Nanobody substitutions against a Bacteroidota N-acetyltransferase domain-containing protein

Target sequence: MKEEFLTIPLVKNETDHQYEITIDGSKAFITYRENPAMITLLHTEVEPALQGNGASTAVIEKTLDAIEQSGKKLNPLCPLVVAYIKRHPEWKRIVTEQSKSLD

Starting nanobody (VHH) sequence: QVQLQESGGGLVQAGGSLRLSCAASGTPISYYSIGWYRQAPGKQREWVAGIVRDGKTAYADFVKGRFTISRDNAKNTVFLQMNSLKPEDTAVYYCNRLIWLGSVKDAPWGKGTQVTVSS

Modelled complex:
Amino acid sequence: MKEEFLTIPLVKNETDHQYEITIDGSKAFITYRENPAMITLLHTEVEPALQGNGASTAVIEKTLDAIEQSGKKLNPLCPLVVAYIKRHPEWKRIVTEQSKSLD
Amino acid sequence: QVQLQESGGGLVQAGGSLRLSCAASGTPISYYSIGWYRQAPGKQREWVAGIVRDGKTAYADFVKGRFTISRDNAKNTVFLQMNSLKPEDTAVYYCNRLIWLGSVKDAPWGKGTQVTVSS
Repeated sequence: MKEEFLTIPLVKNETDHQYEITIDGSKAFITYRENPAMITLLHTEVEPALQGNGASTAVIEKTLDAIEQSGKKLNPLCPLVVAYIKRHPEWKRIVTEQSKSLD
Repeated sequence: QVQLQESGGGLVQAGGSLRLSCAASGTPISYYSIGWYRQAPGKQREWVAGIVRDGKTAYADFVKGRFTISRDNAKNTVFLQMNSLKPEDTAVYYCNRLIWLGSVKDAPWGKGTQVTVSS
């Protein structure tokens, strides 16, 4: 994660159902569904100005950390989140019993 | 919940150094992105430095070049090396997981460790 990304706040946009970061007016975001026990991450998008800049990794890392701090479990359906967790398997600690979906 | 314990504060003259420790128990500290925060009397708690799980670091402008955050996974501890200390660095210092989601005002905080810098 780039140094400047550490200070960028994560926003849980409950209107559009997405976790997002904004850098110089451009967004990287992950759409979600949730219930009381679980958050399902569906799709990650990075606006063109942020592509190739590590913004997808930044929003994923921040979102996983926020989900854990909320006490909910993760259902990772988003391909980019699945790939991230494969590279960082310690995050399986918050994944629901659908850990096989990460293969 | 990861349990974090701050230590290493004290009284030091301006220009001096201190090393703060943030020791984790019950879980590997490498699982978390960790930050140091500080609060002076009558002021809001403010972020000082952070270390991401991947080892990348960042600093608030007011400490850049003077403070260094590091992690020792074998000791299960994050450190804050504070050099060239100034009286305005006087505060209680807290460590916590980095708080990126802005609605988490009531995150659990420890007792902190007092740093006092005399002129």

The site on the target, an N-acetyltransferase domain-containing protein from Bacteroidota, includes the N-terminal stretch from M1 to K12, a helical face from E61 to Q69, and a helical patch with E90, W91 and R93. Residues are numbered sequentially along each chain, without an antibody numbering scheme. All structures and binding effects here come from computation, not measurement. Each variant is built on the current lead and compared with it, beginning with the starting nanobody.

The first variant is R53→Y in CDR2. The arginine forms salt bridges with target E61 and E90 and rests against W91. Here R53→Y sharply lowers predicted binding. The tyrosine has only a hydrogen bond to target Y84, and a neutral ring probably cannot stand in for a positive charge between glutamates. The current lead is unchanged.

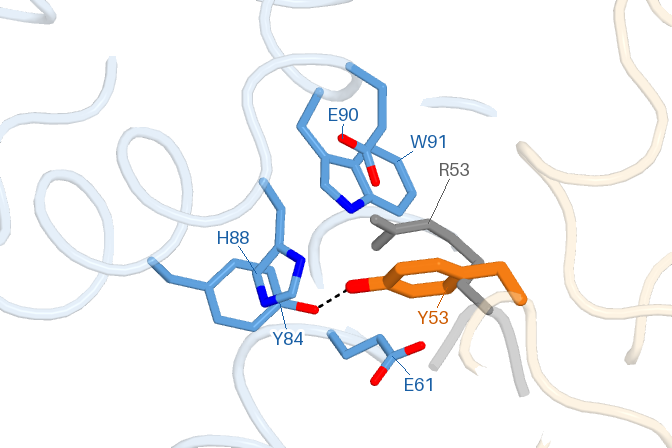
R53→Y near target E61, Y84, E90 and W91, with the old side chain gray, the new one orange and target residues blue. Here and below, any dashes link polar atoms that lie close in one sampled model; the discussion ignores those that don't recur across predictions.

L101→V changes a CDR3 leucine that nestles among target L10, V11, K12 and A66. Summary for L101→V: a large predicted setback. Valine touches only L10, so it appears too short to fill this largely nonpolar niche. Leucine stays.

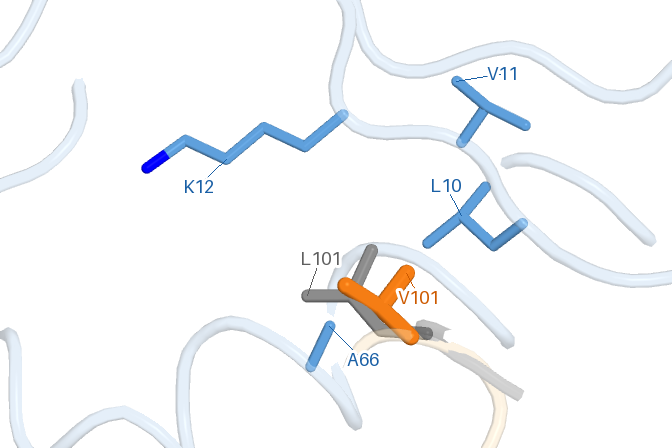
L101→V with target L10, V11, K12 and A66.

A58→N in CDR2 is paired with L98→I in CDR3. The alanine lies against target E3 and L6, and the leucine's backbone hydrogen-bonds to target Q69. The pair renders the binder less potent at binding the target in the model. I98 keeps the backbone bond, while N58 still touches L6 and hydrogen-bonds to the backbone of E3. These contacts do not explain the decline, and neither substitution is kept.

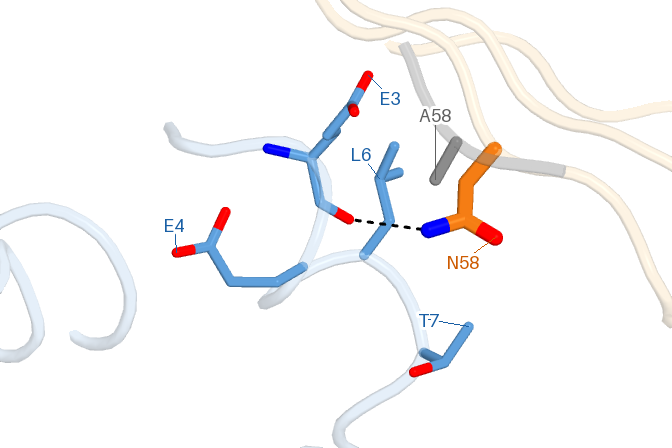
A58→N with target E3, L6 and T7.

V52→Q replaces a CDR2 valine that sits against target L6. Here V52→Q lowers predicted binding considerably. Glutamine contacts target M1 and L6 and hydrogen-bonds to the M1 backbone, but binder D54 loses its own bond to that backbone. Binder A58 also leaves L6, and binder L98 loses its bond to target Q69. The longer, polar side chain may unsettle its neighbors, and valine stays.

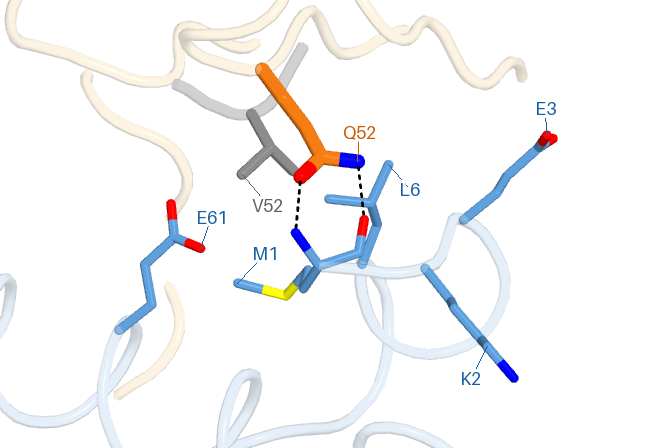
V52→Q with target M1, E3 and L6.

K105→Q alters a CDR3 lysine that has no consistent contact with the target. Summary for K105→Q: a predicted improvement. Glutamine has no consistent contact either, so the interface offers no explanation, though removing a charge could affect the loop indirectly. This variant becomes the current lead.

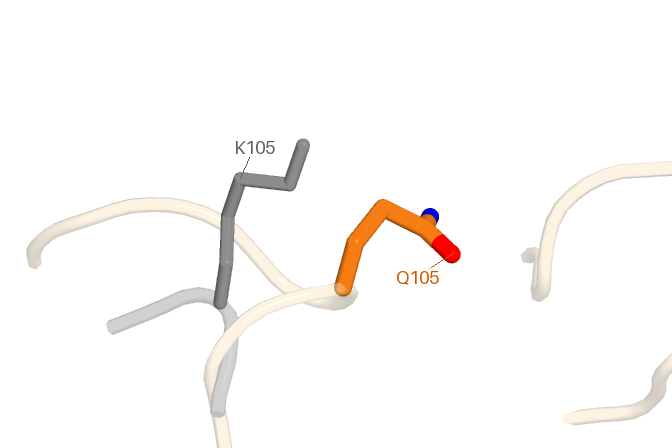
K105→Q, with no target residue near enough to draw.

A58→L enlarges the CDR2 alanine, which in the current lead touches target L6. The substitution is predicted to render the binder much less potent at binding the target. Leucine still touches L6, and binder K56 now meets target M1. The contacts show no clear cause, but there may be little room for a larger side chain. Alanine stays.

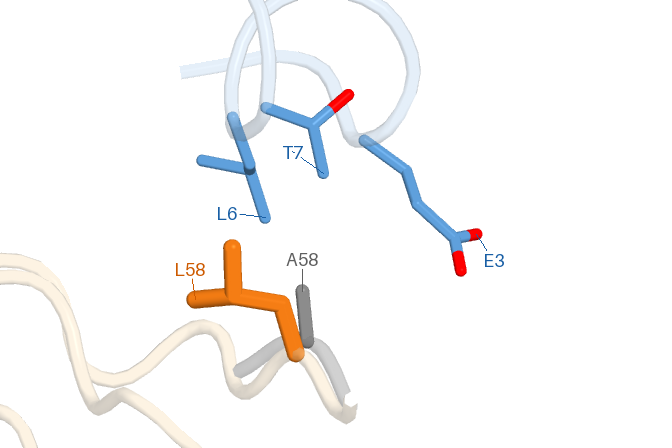
A58→L with target E3, L6 and T7.

A58→Y comes together with W100→P in CDR3. The alanine touches target L6. The tryptophan lies against target L6, K62 and D65, hydrogen-bonds to D65, and pairs backbone to backbone with target L10. Here the two substitutions lower predicted binding steeply, and the model cannot place the binder reliably. Proline lacks both the broad ring and a backbone NH, and tyrosine may crowd position 58, so either could be responsible. Both are dropped.

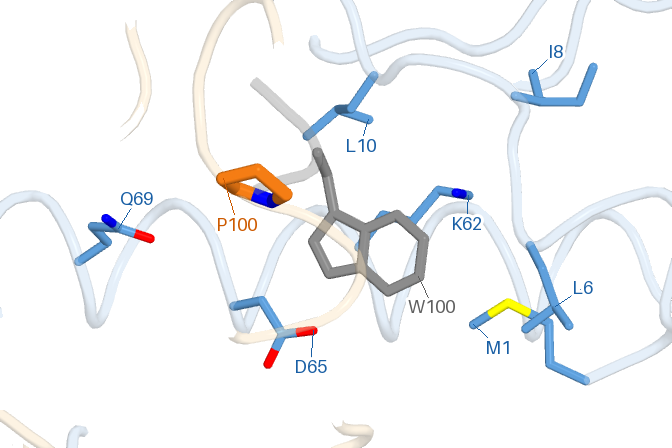
W100→P with target L6, L10, K62 and D65.

G50→M and K56→T both fall in CDR2. The glycine only grazes target L6, and the lysine only grazes target M1 and L6. Summary for G50→M with K56→T: an improvement in modelled binding. Both new side chains settle against L6, while binder V52 loses its contact there. Closer nonpolar cover of this leucine may be the reason, though neither substitution can be credited alone. Both join Q105 in the current lead.

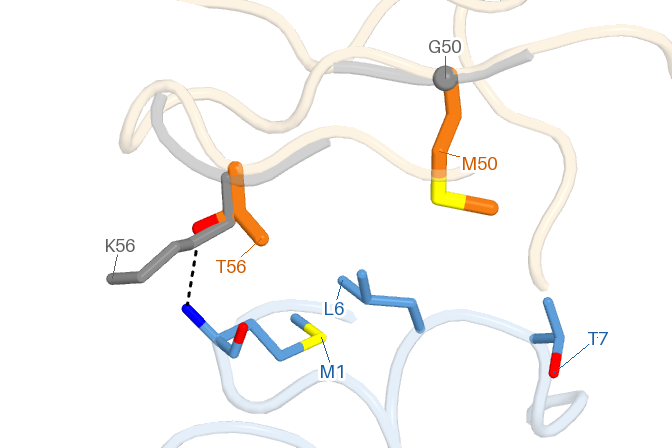
G50→M and K56→T with target M1, L6 and T7.

Y31→R in CDR1 is combined with R97→M in CDR3. The tyrosine rests against target E90 and R93, and its backbone hydrogen-bonds to R93. The arginine forms salt bridges with target D65 and E68 and touches Q69, though it also lies near the like charge of R93. The combination renders the binder far less potent at binding the target, as modelled. R31 is left with only a like charge near R93, and M97 keeps only the Q69 contact. Binder R53 gives up its salt bridges to target E61 and E90 for one to D65. Poorer charge pairing is the likely cause, and the current lead stands.

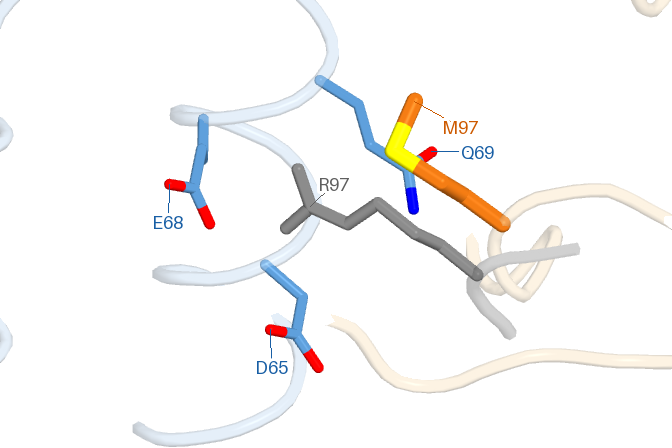
R97→M with target D65, E68 and Q69.

A58→V is paired with L101→M. The CDR2 alanine touches target L6, and the CDR3 leucine fills the niche of target L10, V11, K12 and A66. Here the pair strongly lowers predicted binding. V58 still touches L6, and M101 trades V11 for target Y19. Binder V52 and W100 gain contact with L6, but framework W47 loses target T7 and binder R53 fits less closely against target E90. Either new shape might shift the binder's seating, and neither is kept.

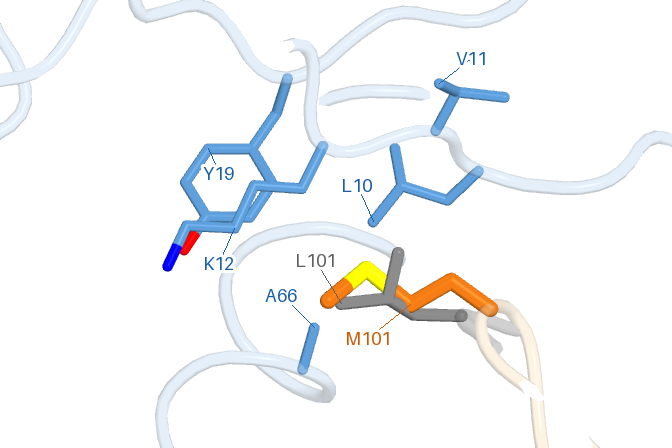
L101→M with target L10, V11, K12, Y19 and A66.

Y32→H in CDR1 accompanies R97→V in CDR3. The tyrosine just brushes target E68 and R93, while the arginine pairs with target D65 and E68. Summary for Y32→H with R97→V: a predicted setback. Histidine stays as marginal as the tyrosine, and valine touches only target Q69. Binder R53 again leaves target E61 and E90 for D65. That shift appears in both variants lacking R97, suggesting that R53 is drawn to the acid left unpaired, although neither variant changes R97 alone. The current lead is retained.

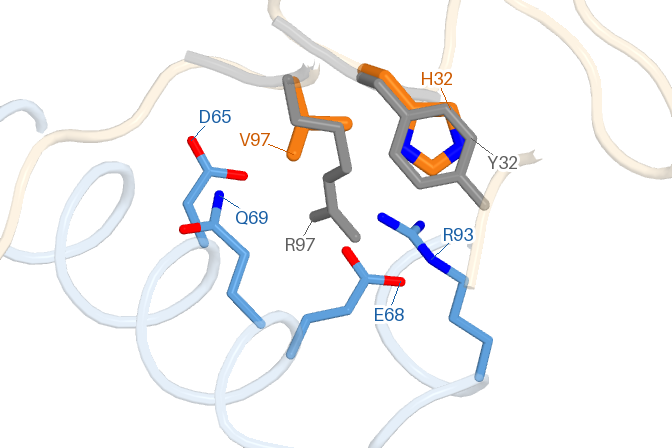
Y32→H and R97→V with target D65, E68, Q69 and R93.

Y32→D and S33→A change neighbors in CDR1. The tyrosine lightly touches target E68 and R93, and the serine lightly touches target E61 and D65. Together they are expected to render the binder much less potent at binding the target. D32 gains a salt bridge with R93 but sits near the negative E68, and A33 only skims D65. Binder R53 loses its salt bridge to E61, and binder R97 fits less closely against E68. An added acid may be unwelcome on this acidic face, though the alanine could also contribute. Neither is carried forward.

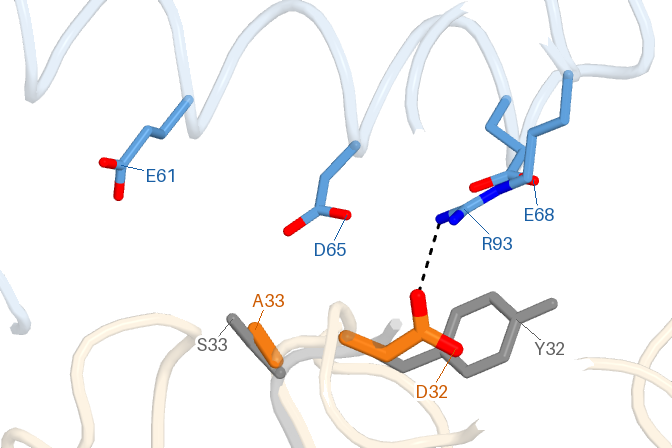
Y32→D and S33→A with target E61, D65, E68 and R93.

D54→G removes a CDR2 side chain that hydrogen-bonds to the backbone of target M1. Here D54→G lowers predicted binding. Glycine makes no lasting contact, and binder R53 loosens against target E90 while gaining a hydrogen bond to Y84. The aspartate probably tethers the target's N-terminus and helps position R53, and it stays.

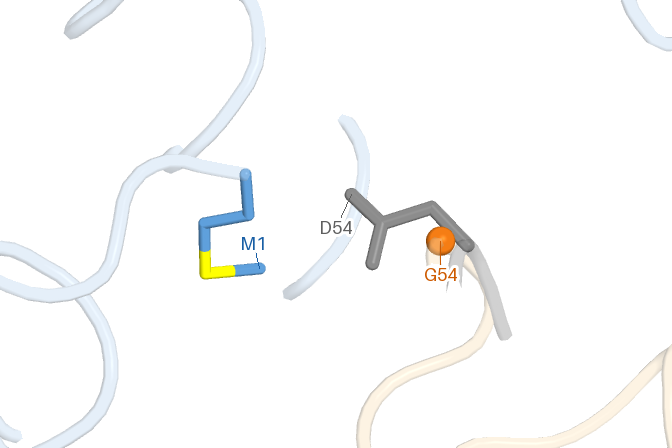
D54→G with target M1.

Y31→F in CDR1 is combined with R53→Y in CDR2. The tyrosine contacts target E90 and R93, and the arginine bridges target E61 and E90 beside W91. Summary for Y31→F with R53→Y: a major predicted setback. No dependable binding arrangement emerges, so the new contacts cannot be read. R53→Y was already costly alone on the starting design and may suffice to explain this, leaving the role of the Y31 hydroxyl open. Both are dropped.

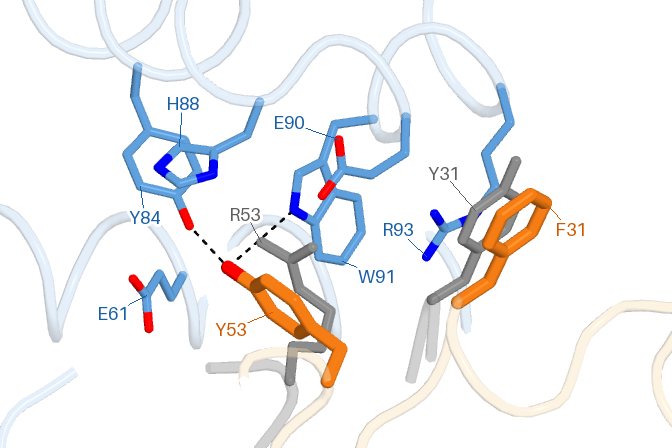
Y31→F and R53→Y with target E61, E90, W91 and R93.

D54→Y puts an aromatic ring in place of the CDR2 aspartate that bonds to the target M1 backbone. It renders the binder far less potent at binding the target in the prediction. Tyrosine reaches target E61 and H88 and hydrogen-bonds to Y84, but the M1 bond is gone and binder R53 loses its salt bridge to E61. As with glycine, the lost tether probably matters, and the ring may also compete with R53 for space. Aspartate stays.

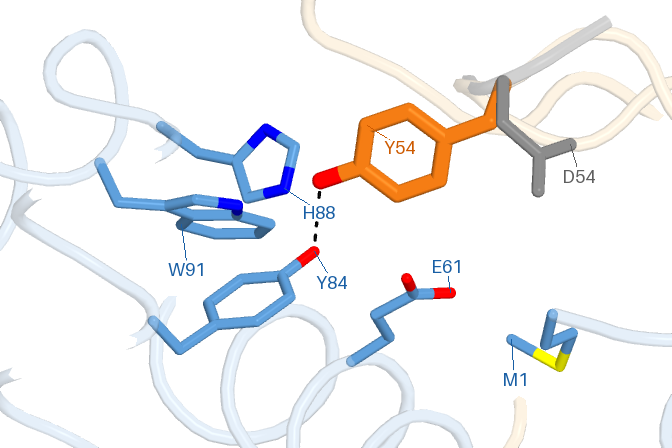
D54→Y with target M1, E61, Y84 and H88.

S33→N in CDR1 comes with M50→G, which restores the original CDR2 glycine. The serine only grazes target E61 and D65, and the methionine lies against target L6. Here the pair raises predicted binding. N33 hydrogen-bonds to E61, and G50 hardly reaches L6. Binder V52 now contacts target M1 and L6 and binder T56 meets target E3, while binder W100 loses its hydrogen bond to D65. A neutral donor plausibly suits the glutamate, and glycine may leave room for V52, but the two effects cannot be separated. This variant becomes the current lead.

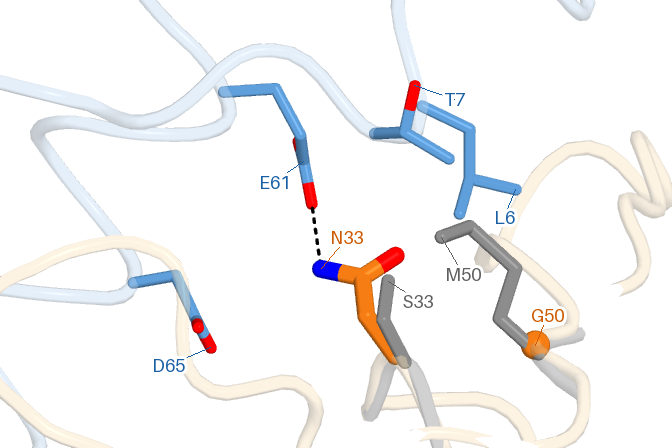
S33→N and M50→G with target L6, E61 and D65.

That last variant is the best design overall, carrying S33→N, K56→T and K105→Q. Its predicted binding is far better than that of the starting nanobody, and its interface is modelled with confidence.

Final sequence: QVQLQESGGGLVQAGGSLRLSCAASGTPISYYNIGWYRQAPGKQREWVAGIVRDGTTAYADFVKGRFTISRDNAKNTVFLQMNSLKPEDTAVYYCNRLIWLGSVQDAPWGKGTQVTVSS

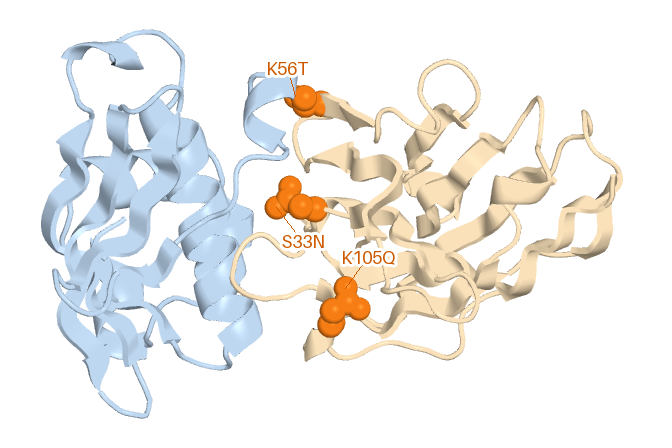
The final complex, with the target pale blue, the binder pale orange and the side chains that differ from the start as orange spheres.

Along the target's acidic helices, the predictions favor positive charge and neutral hydrogen-bond donors. Binder R53 pairs with target E61 and E90, and binder R97 with target D65 and E68, while binder N33 bonds to E61 and binder Y31 lies against E90. The evidence is most direct for R53, since the others were changed only in combinations.

At the target's N-terminus, the predictions favor compact side chains: binder V52 and A58 against L6, and binder D54 and T56 bonding to the M1 backbone. In CDR3 they favor a full-length leucine at 101 for the niche around target L10 and A66. The best design also keeps binder W100, with its ring against target M1, K62 and D65 and its backbone paired with L10, and has a neutral glutamine at 105, away from the interface.

The predictions argue against removing either arginine, replacing D54, shortening L101, or putting larger residues at 52 or 58. With less certainty, they also disfavor an acid at 32, an arginine at 31 and a proline at 100. New contacts tend not to pay when they displace the existing salt bridges and backbone hydrogen bonds.